Student: Which surface of the target, an S-protein homolog from Prunus, does this 74-residue minibinder cover?
Target: MKGKTLRVLYYFLLLASLAFKPSSCSSTTSIGKKYFVRIVNDLDNKPLDFSCKSGDDQINRSLPTAGSQFEFGFRLGFTTQFNCDLRYSTYHAMIIAFRDEEALLNDCGGVHCIWSARQDGIYLYRIKHDDYKKWYDWENQIRT
Starting binder: MKLELKGEQEGKMVIFDVGNVILAYNVAEPVTYEEFEEFVLERLGDEISEEELEEIMEKFEELKEEIYEKIENE

This is the structural model for those sequences.
């Protein structure tokens, strides 16, 4: 058979390896790293209920008093994401409490993504600024 | 002391509850003594004495052992 086809495949393999830029942050260096999500009830003396789900894992909890905290730890996989449904009174919010995504992880800044549920929204602690930034608003829904 | 450490398993998670702070870990990746001690100190260190911390940590070891013995048997 003609060596022209083998030469083209060889050039594609070479071009692919030369085009690979090591400057992009590799998510594979984060695989297996331990991360934590913390949910803090910063409501004005009201219970906070939440349900977080990732793959087959589900966590349902009530934080009945102000200042109550729930933290859960996990190791990062290729598809790790925690979606959380937070509720108090007639309000609810669906948040992405964790995903291996630049925007979220840059704000967390460390291995703890800390969410403060407040009367006026849900805030993420930003370690590099030592402050909180609102990421989500509550939606007012009445459930039967 | 008024704070009581509680521990239980909920599905794939082992849950430790002390006062108004709760820590959960996957059963396959148990929290270590040092990790739990740091967790307690960070959240409750200003509210508890050294004696209370020692009592919490002793109970932690006891509960952890009991929970994982149950997991091993079923």

Tutor: It covers the edge of a sheet. Binder strand 3 pairs its backbone with target Gln69, Glu71 and Gly73. Binder strands 1 and 2 lie against target Ile59 and Arg61, while helix 1 reaches target Lys34, Arg38 and Glu71. All structures and binding changes here are computed, not measured. Each round edits the template, meaning the best design so far.

Student: Would Asp17Trp/Leu23Lys/Ala24Met/Phe39Arg strengthen the binder's grip?

Tutor: No, the predicted grip is far weaker. In the template, binder Leu23 and Phe39 rest on target Glu71, Ala24 meets target Phe70 and Phe72, and Asp17 has no steady partner. Methionine may crowd the paired strands, but the variant has no reliable pose to check.

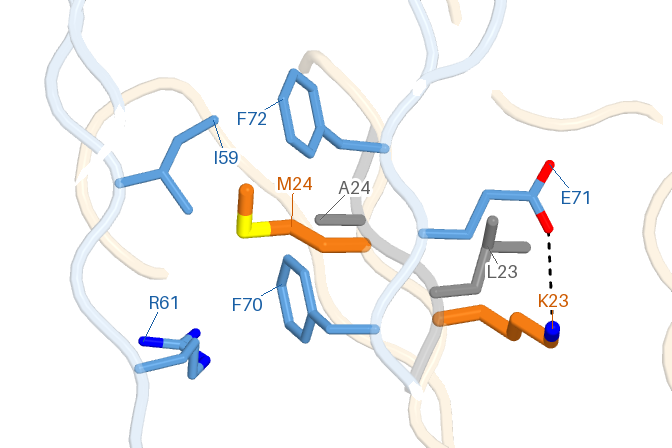
Ala24Met and Leu23Lys near target Phe70, Glu71 and Phe72, with old side chains gray, new ones orange and target residues blue. The close-ups each come from a single predicted structure, whose polar contacts are dashed; the text follows the consensus of the predictions, so the two can differ.

Student: Summarise what Leu23Phe/Ala24Ile does to binding.

Tutor: Predicted binding is reduced, and the pose is uncertain. Both edits add bulk where the binder's backbone hydrogen-bonds to target Glu71 and Gly73, so crowding is plausible.

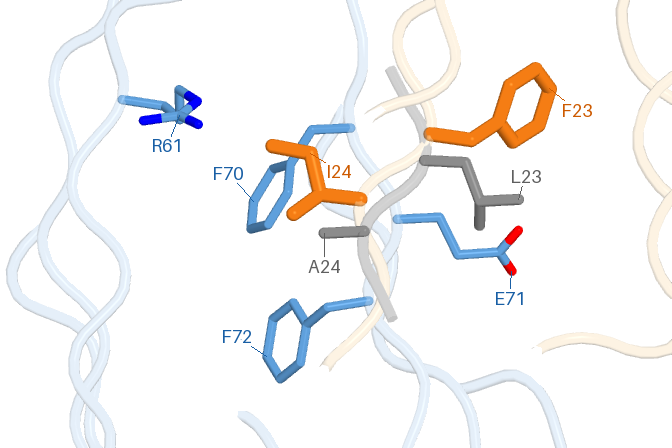
Ala24Ile and Leu23Phe beside target Phe70, Glu71 and Phe72.

Student: Is the binder worse after Lys12Leu/Glu29Leu?

Tutor: Yes, it is predicted to bind far worse, with no dependable pose. Binder Lys12 only grazes target Asp56 and Asp57, and Glu29 lies against target Arg75. The leucines may cost both loops a useful attraction to opposite charges.

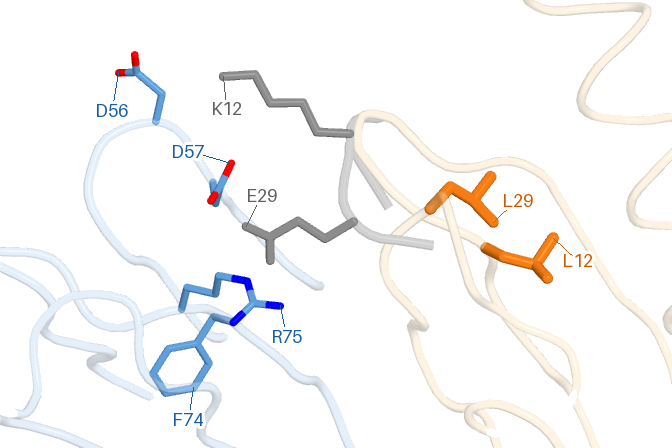
Glu29Leu and Lys12Leu, overlaid on the template's pose, near target Asp56, Asp57 and Arg75.

Student: Would Met13Leu/Asp17Glu/Glu29Asp/Ile56Val tighten the grip?

Tutor: Yes, predicted binding is far stronger, and this becomes the template. Binder Leu13 reaches target Asp57 and Phe72 as well as methionine's partner, Ile59. The longer Glu17 gains a salt bridge to target Arg61, and the shorter Asp29 gains one to target Arg75. Position 56 stays off the interface. These gains seem to outweigh binder Ala24 and Tyr25 losing target Phe72 and Phe36, respectively, though no single edit can take the credit.

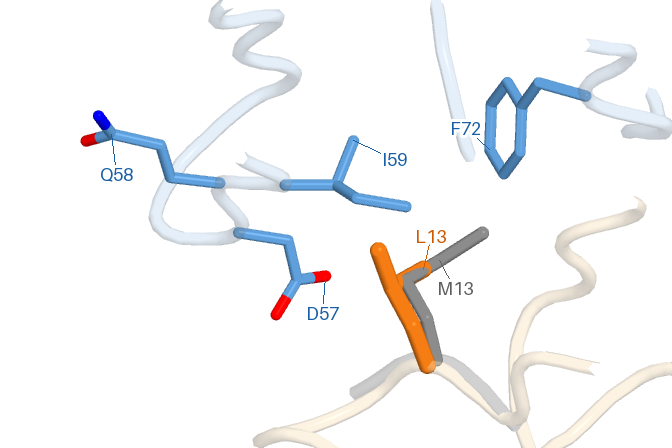
Met13Leu among target Asp57, Ile59 and Phe72, with the old binder overlaid on the new pose.

Student: What is the consequence of Leu23Pro/Asp29Ala/Glu35Asp?

Tutor: Greatly reduced binding is predicted, and no clear pose emerges. Proline lacks a backbone NH and probably distorts binder strand 3. Ala29 cannot keep the salt bridge to target Arg75, and Asp35 shortens the acid that pairs with target Lys34.

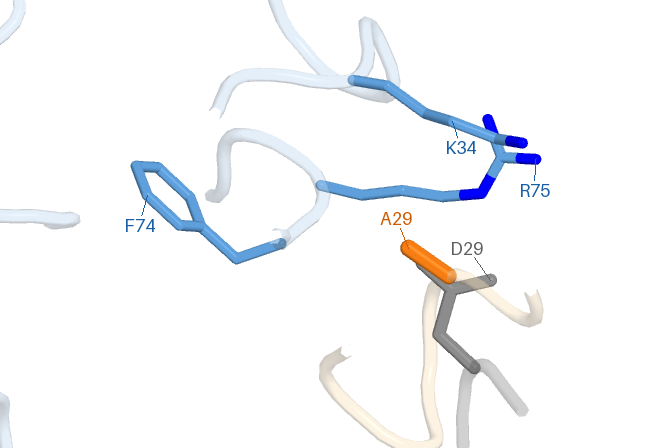
Asp29Ala near target Lys34 and Arg75.

Student: Does Leu13Met/Tyr25Arg/Glu38Asn/Phe39His make a worse binder than the template?

Tutor: Yes, far worse in the prediction, and the pose moves. Binder Met13 gives up leucine's packing on target Asp57, Ile59 and Phe72. Arg25 and His39 gain polar bonds to target Glu71, but Arg25 also brings positive charge close to target Lys34, where tyrosine simply packed. Binder position 38 has little contact either way. Lost packing and repulsion may outweigh the new bonds.

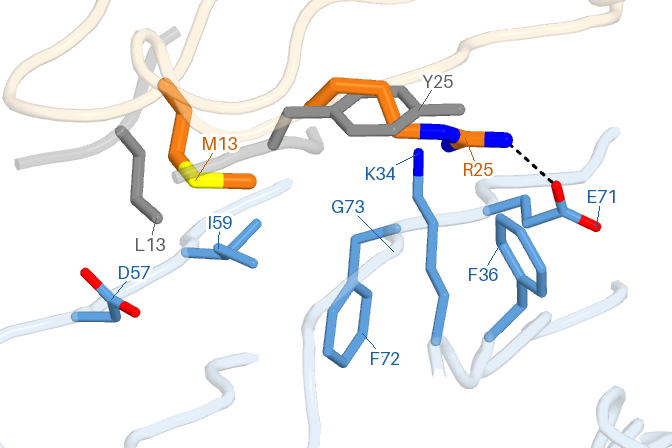
Tyr25Arg and Leu13Met with target Lys34, Ile59, Glu71 and Phe72.

Student: Would Glu10Asn/Phe39Lys/Glu42Ala/Asp46Tyr improve the hold?

Tutor: No, predicted binding stays roughly level, so the template stands. Binder Asn10 loses the salt bridge to target Arg61, while Lys39 replaces packing on target Glu71 with a salt bridge and leans on target Phe36. These may cancel. Ala42 gives up only a faint touch on target Arg38, and position 46 has no steady partner.

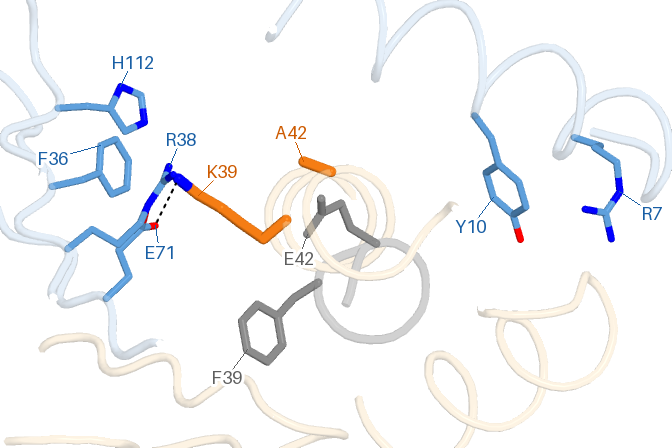
Phe39Lys and Glu42Ala near target Phe36, Arg38 and Glu71.

Student: Sum up the effect of Leu23Phe/Ala24Asp.

Tutor: Predicted binding falls sharply, with no trustworthy pose. Binder Ala24 sits against target Phe70, a hydrophobic spot where a charge would likely be costly. Phe23, replacing the leucine on target Glu71, appears in the earlier losing pair too and may share the blame.

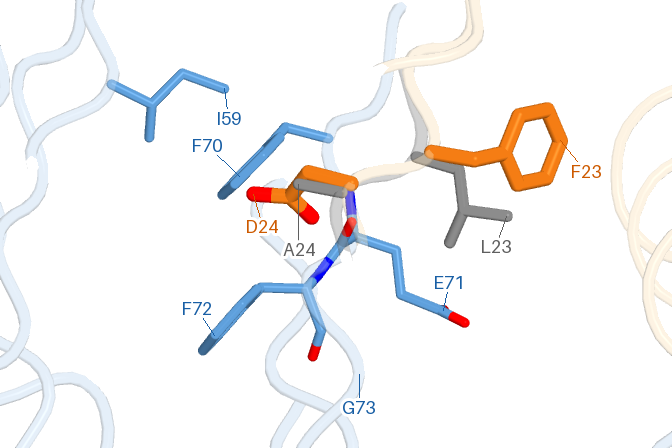
Ala24Asp and Leu23Phe, overlaid on the template's pose, beside target Phe70, Glu71 and Phe72.

Student: Is the binder worse with Leu23Ala/Leu41Met/Arg43Tyr?

Tutor: Yes, it is predicted to bind worse. Binder Ala23 hardly reaches target Glu71, where leucine packed. Tyr43 hydrogen-bonds to the backbone of target Gly67 and rests on Gln69, but loses arginine's salt bridge to Glu71. Position 41 stays out of contact. Weaker engagement of target Glu71 is a plausible cause.

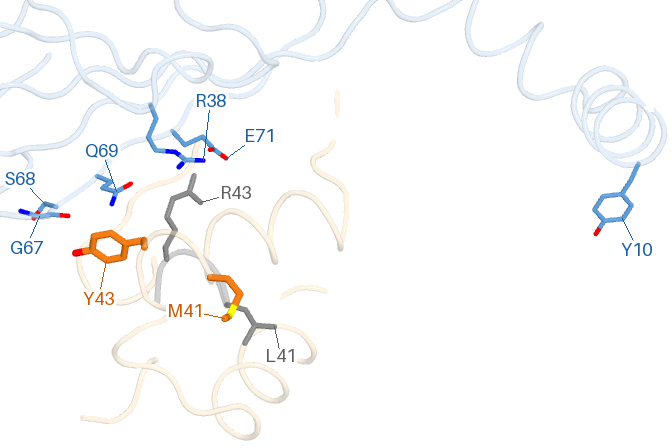
Arg43Tyr and Leu41Met with target Arg38, Gly67, Gln69 and Glu71.

Student: Would Leu23Ile/Asn26Arg/Glu42Lys strengthen binding?

Tutor: No, the modelled grip weakens. Binder Arg26 forms salt bridges with target Asp56 and Asp57 and packs on Phe72, a region asparagine only brushed. However, the pose shifts, binder Asp29 loses its salt bridge to target Arg75, and Ile23 scarcely meets target Glu71. Lys42 just grazes target His112. The new bridges apparently don't cover the losses.

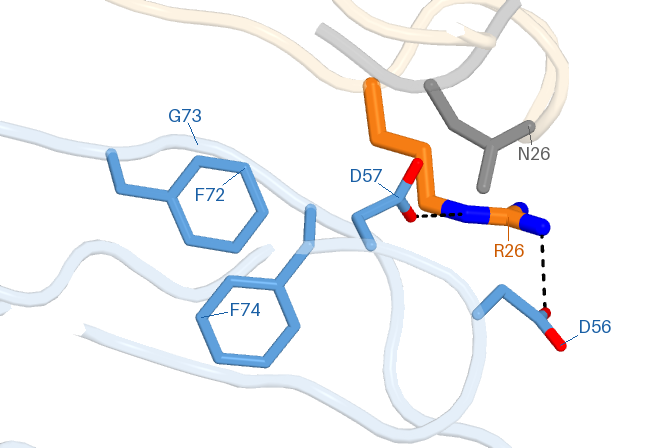
Asn26Arg beside target Asp56, Asp57 and Phe72.

Student: How does Phe39Ser/Glu42Asp/Arg43Leu affect binding?

Tutor: Predicted binding is enhanced, and this is the new template. Binder Arg43 bridged to target Glu71 but sat close to the positive Arg38. Leu43 removes that repulsion, packs along target Arg38, Gln69 and Glu71, and makes a backbone hydrogen bond with Gln69. Binder Asp42 gains a salt bridge to target Arg38, despite lying near the negative Glu71. Ser39 gives up most of phenylalanine's contact, so the better match to target Arg38 is the likelier benefit.

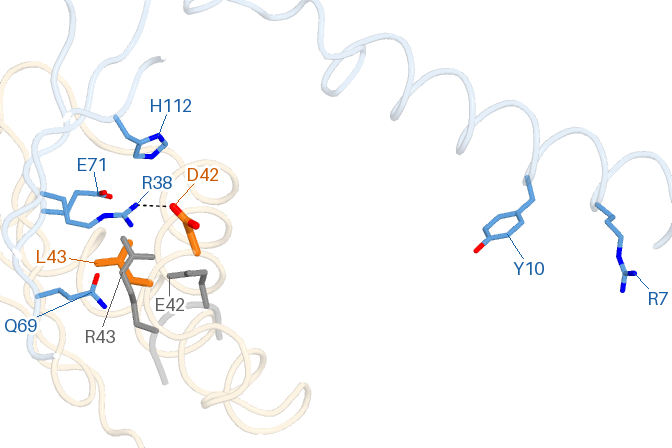
Arg43Leu and Glu42Asp near target Arg38, Gln69 and Glu71.

Student: Does Glu17Asp/Leu43Ile leave the binder worse off?

Tutor: Yes, it is expected to bind worse. Binder Asp17 seems too short to reach target Arg61, and Glu8 loses its salt bridge there too. Ile43 keeps leucine's packing partners but not the hydrogen bond to target Gln69. Even conservative swaps can undo contacts.

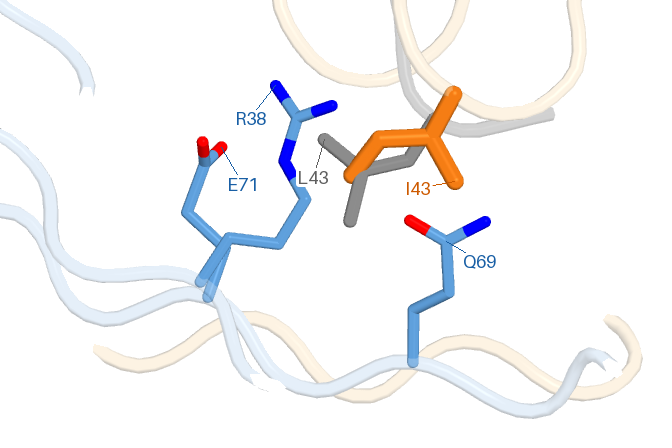
Leu43Ile against target Arg38, Gln69 and Glu71.

Student: Would Glu8Asn/Ile15Ser/Glu35Gln/Leu43Asn give a firmer grip?

Tutor: No, the predicted grip is much weaker and the pose unresolved. The edits neutralise binder Glu8, which pairs with target Arg61, and Glu35, which pairs with target Lys34 and Arg75. They also put polar groups where binder Ile15 covers target Ile59 and Leu43 covers target Arg38, Gln69 and Glu71. Any of these could matter.

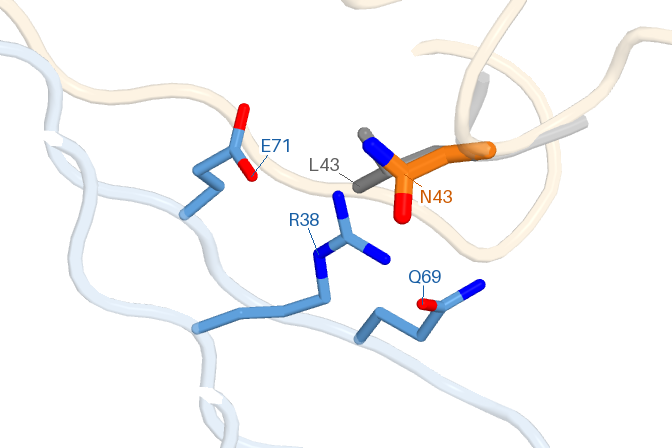
Leu43Asn, overlaid on the template's pose, near target Arg38, Gln69 and Glu71.

Student: Summarise the result of Ile22Leu/Ala24Ser/Asp42Ser/Leu43Val.

Tutor: Predicted binding is greatly reduced. Binder Leu22 and Ser24 keep the strand pairing and the contact with target Phe70. Ser42, though, trades the salt bridge to target Arg38 for a hydrogen bond, and the smaller Val43 loses target Gln69 and Glu71. The pose shifts, and binder Leu13 leaves target Asp57 and Phe72. Strand pairing alone appears insufficient.

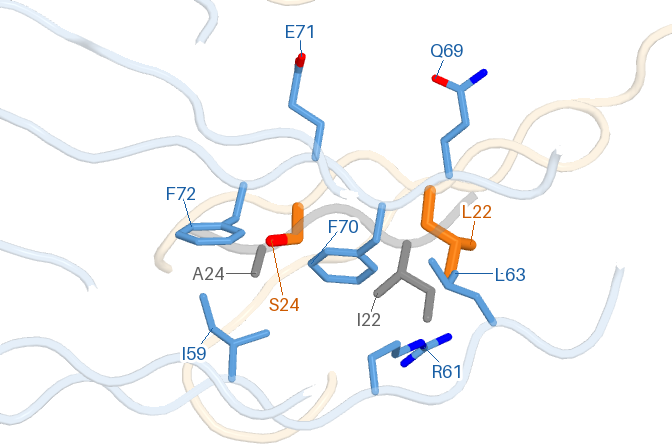
Ile22Leu and Ala24Ser beside target Arg61, Phe70 and Glu71.

Student: Is the binder worse after Asp29Lys/Glu35Asp?

Tutor: Yes, far worse by prediction. In the template, both binder acids bridge to target Lys34 and Arg75. Lys29 still rests on Arg75 but now brings a like charge, and Asp35 pairs only with Lys34. Binder Glu8 also loses target Arg61. Leaving Arg75 without an acid probably hurts.

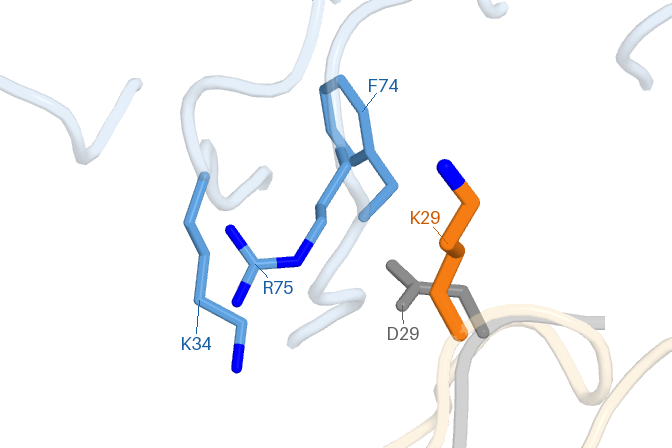
Asp29Lys near target Lys34 and Arg75.

Student: Would Gln9Arg/Lys12Met strengthen the hold?

Tutor: Yes, predicted binding strengthens, and this becomes the template. The contacts don't explain it: binder position 9 has no steady partner, and Met12 only skims target Asp56 and Asp57, whereas lysine packed on Asp57. Since position 12 can do without its charge here, the earlier Lys12Leu/Glu29Leu loss may owe more to position 29.

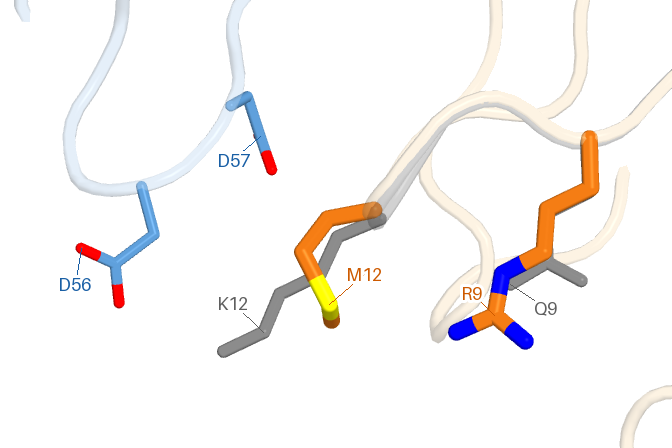
Lys12Met and Gln9Arg with target Asp56 and Asp57.

Student: What does Tyr25Leu/Asp29Trp mean for binding?

Tutor: A large predicted reduction, without a credible pose. Leucine replaces the binder ring lying on target Gly73, and bulky, neutral tryptophan cannot make aspartate's salt bridges to target Lys34 and Arg75. That fits the other losses at position 29, although Leu25 may contribute.

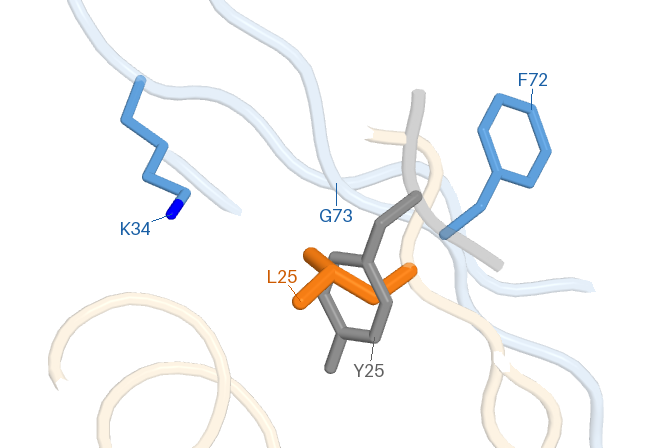
Tyr25Leu near target Lys34, Phe72 and Gly73.

Student: Does Glu10Leu/Glu35Thr/Asp42Gly/Leu43Tyr make the binder worse?

Tutor: Yes, it is predicted to bind far worse. Binder Leu10 loses the salt bridge to target Arg61, Thr35 swaps those to Lys34 and Arg75 for packing on Phe36, and Gly42 lets go of Arg38. Tyr43 keeps leucine's packing and hydrogen-bonds to target Arg38 and Glu71, which apparently cannot replace the missing acids.

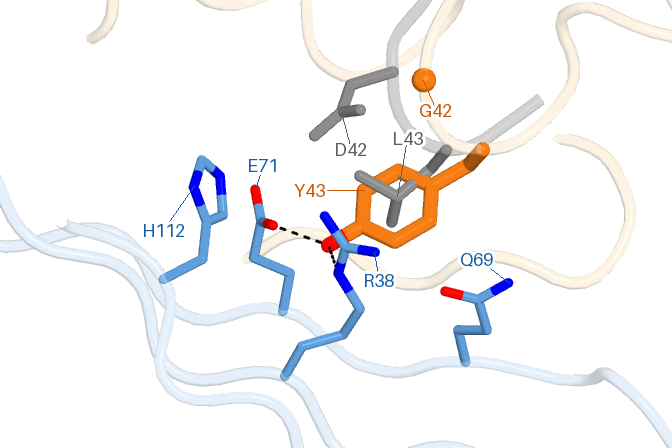
Leu43Tyr and Asp42Gly near target Arg38, Gln69 and Glu71.

Student: Which design comes out best overall?

Tutor: The one combining Met13Leu/Asp17Glu/Glu29Asp/Ile56Val, Phe39Ser/Glu42Asp/Arg43Leu and Gln9Arg/Lys12Met. It is predicted to bind far better than the start, with a confidently modelled interface.
Final binder: MKLELKGEREGMLVIFEVGNVILAYNVADPVTYEEFEESVLDLLGDEISEEELEEVMEKFEELKEEIYEKIENE

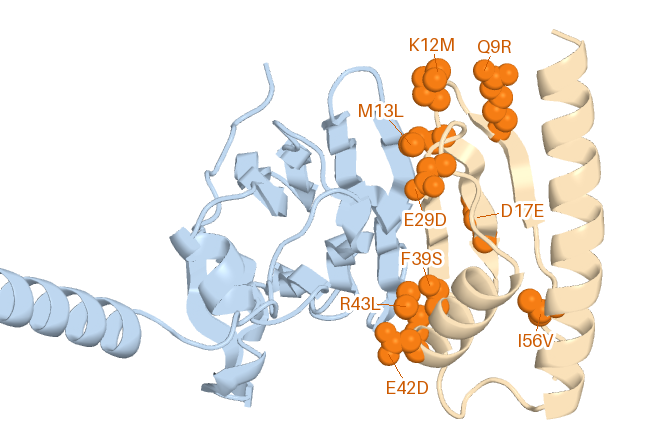
The final complex, target pale blue and binder pale orange, with side chains that differ from the start as orange spheres.

Student: So what does this target want from a binder?

Tutor: The predictions favor a paired strand surrounded by acids and snug hydrophobic side chains, though the edits come in groups, so each position's role is an inference. Binder Asn20, Ile22 and a small Ala24 pair with target Gln69, Glu71 and Gly73, with Leu23 and Tyr25 best retained. Glutamates at binder positions 8, 10 and 17 meet target Arg61, Asp29 and Glu35 meet target Lys34 and Arg75, and Asp42 meets target Arg38. Binder Leu13 and Ile15 cover target Ile59, with Leu13 reaching Phe72, while Leu43 lies across target Arg38, Gln69 and Glu71.

The predictions disfavor proline in strand 3, bulk or charge at binder position 24, positive charge facing target Lys34, Arg38 or Arg75, shortening Glu17 or Glu35, and losing the acid at position 29.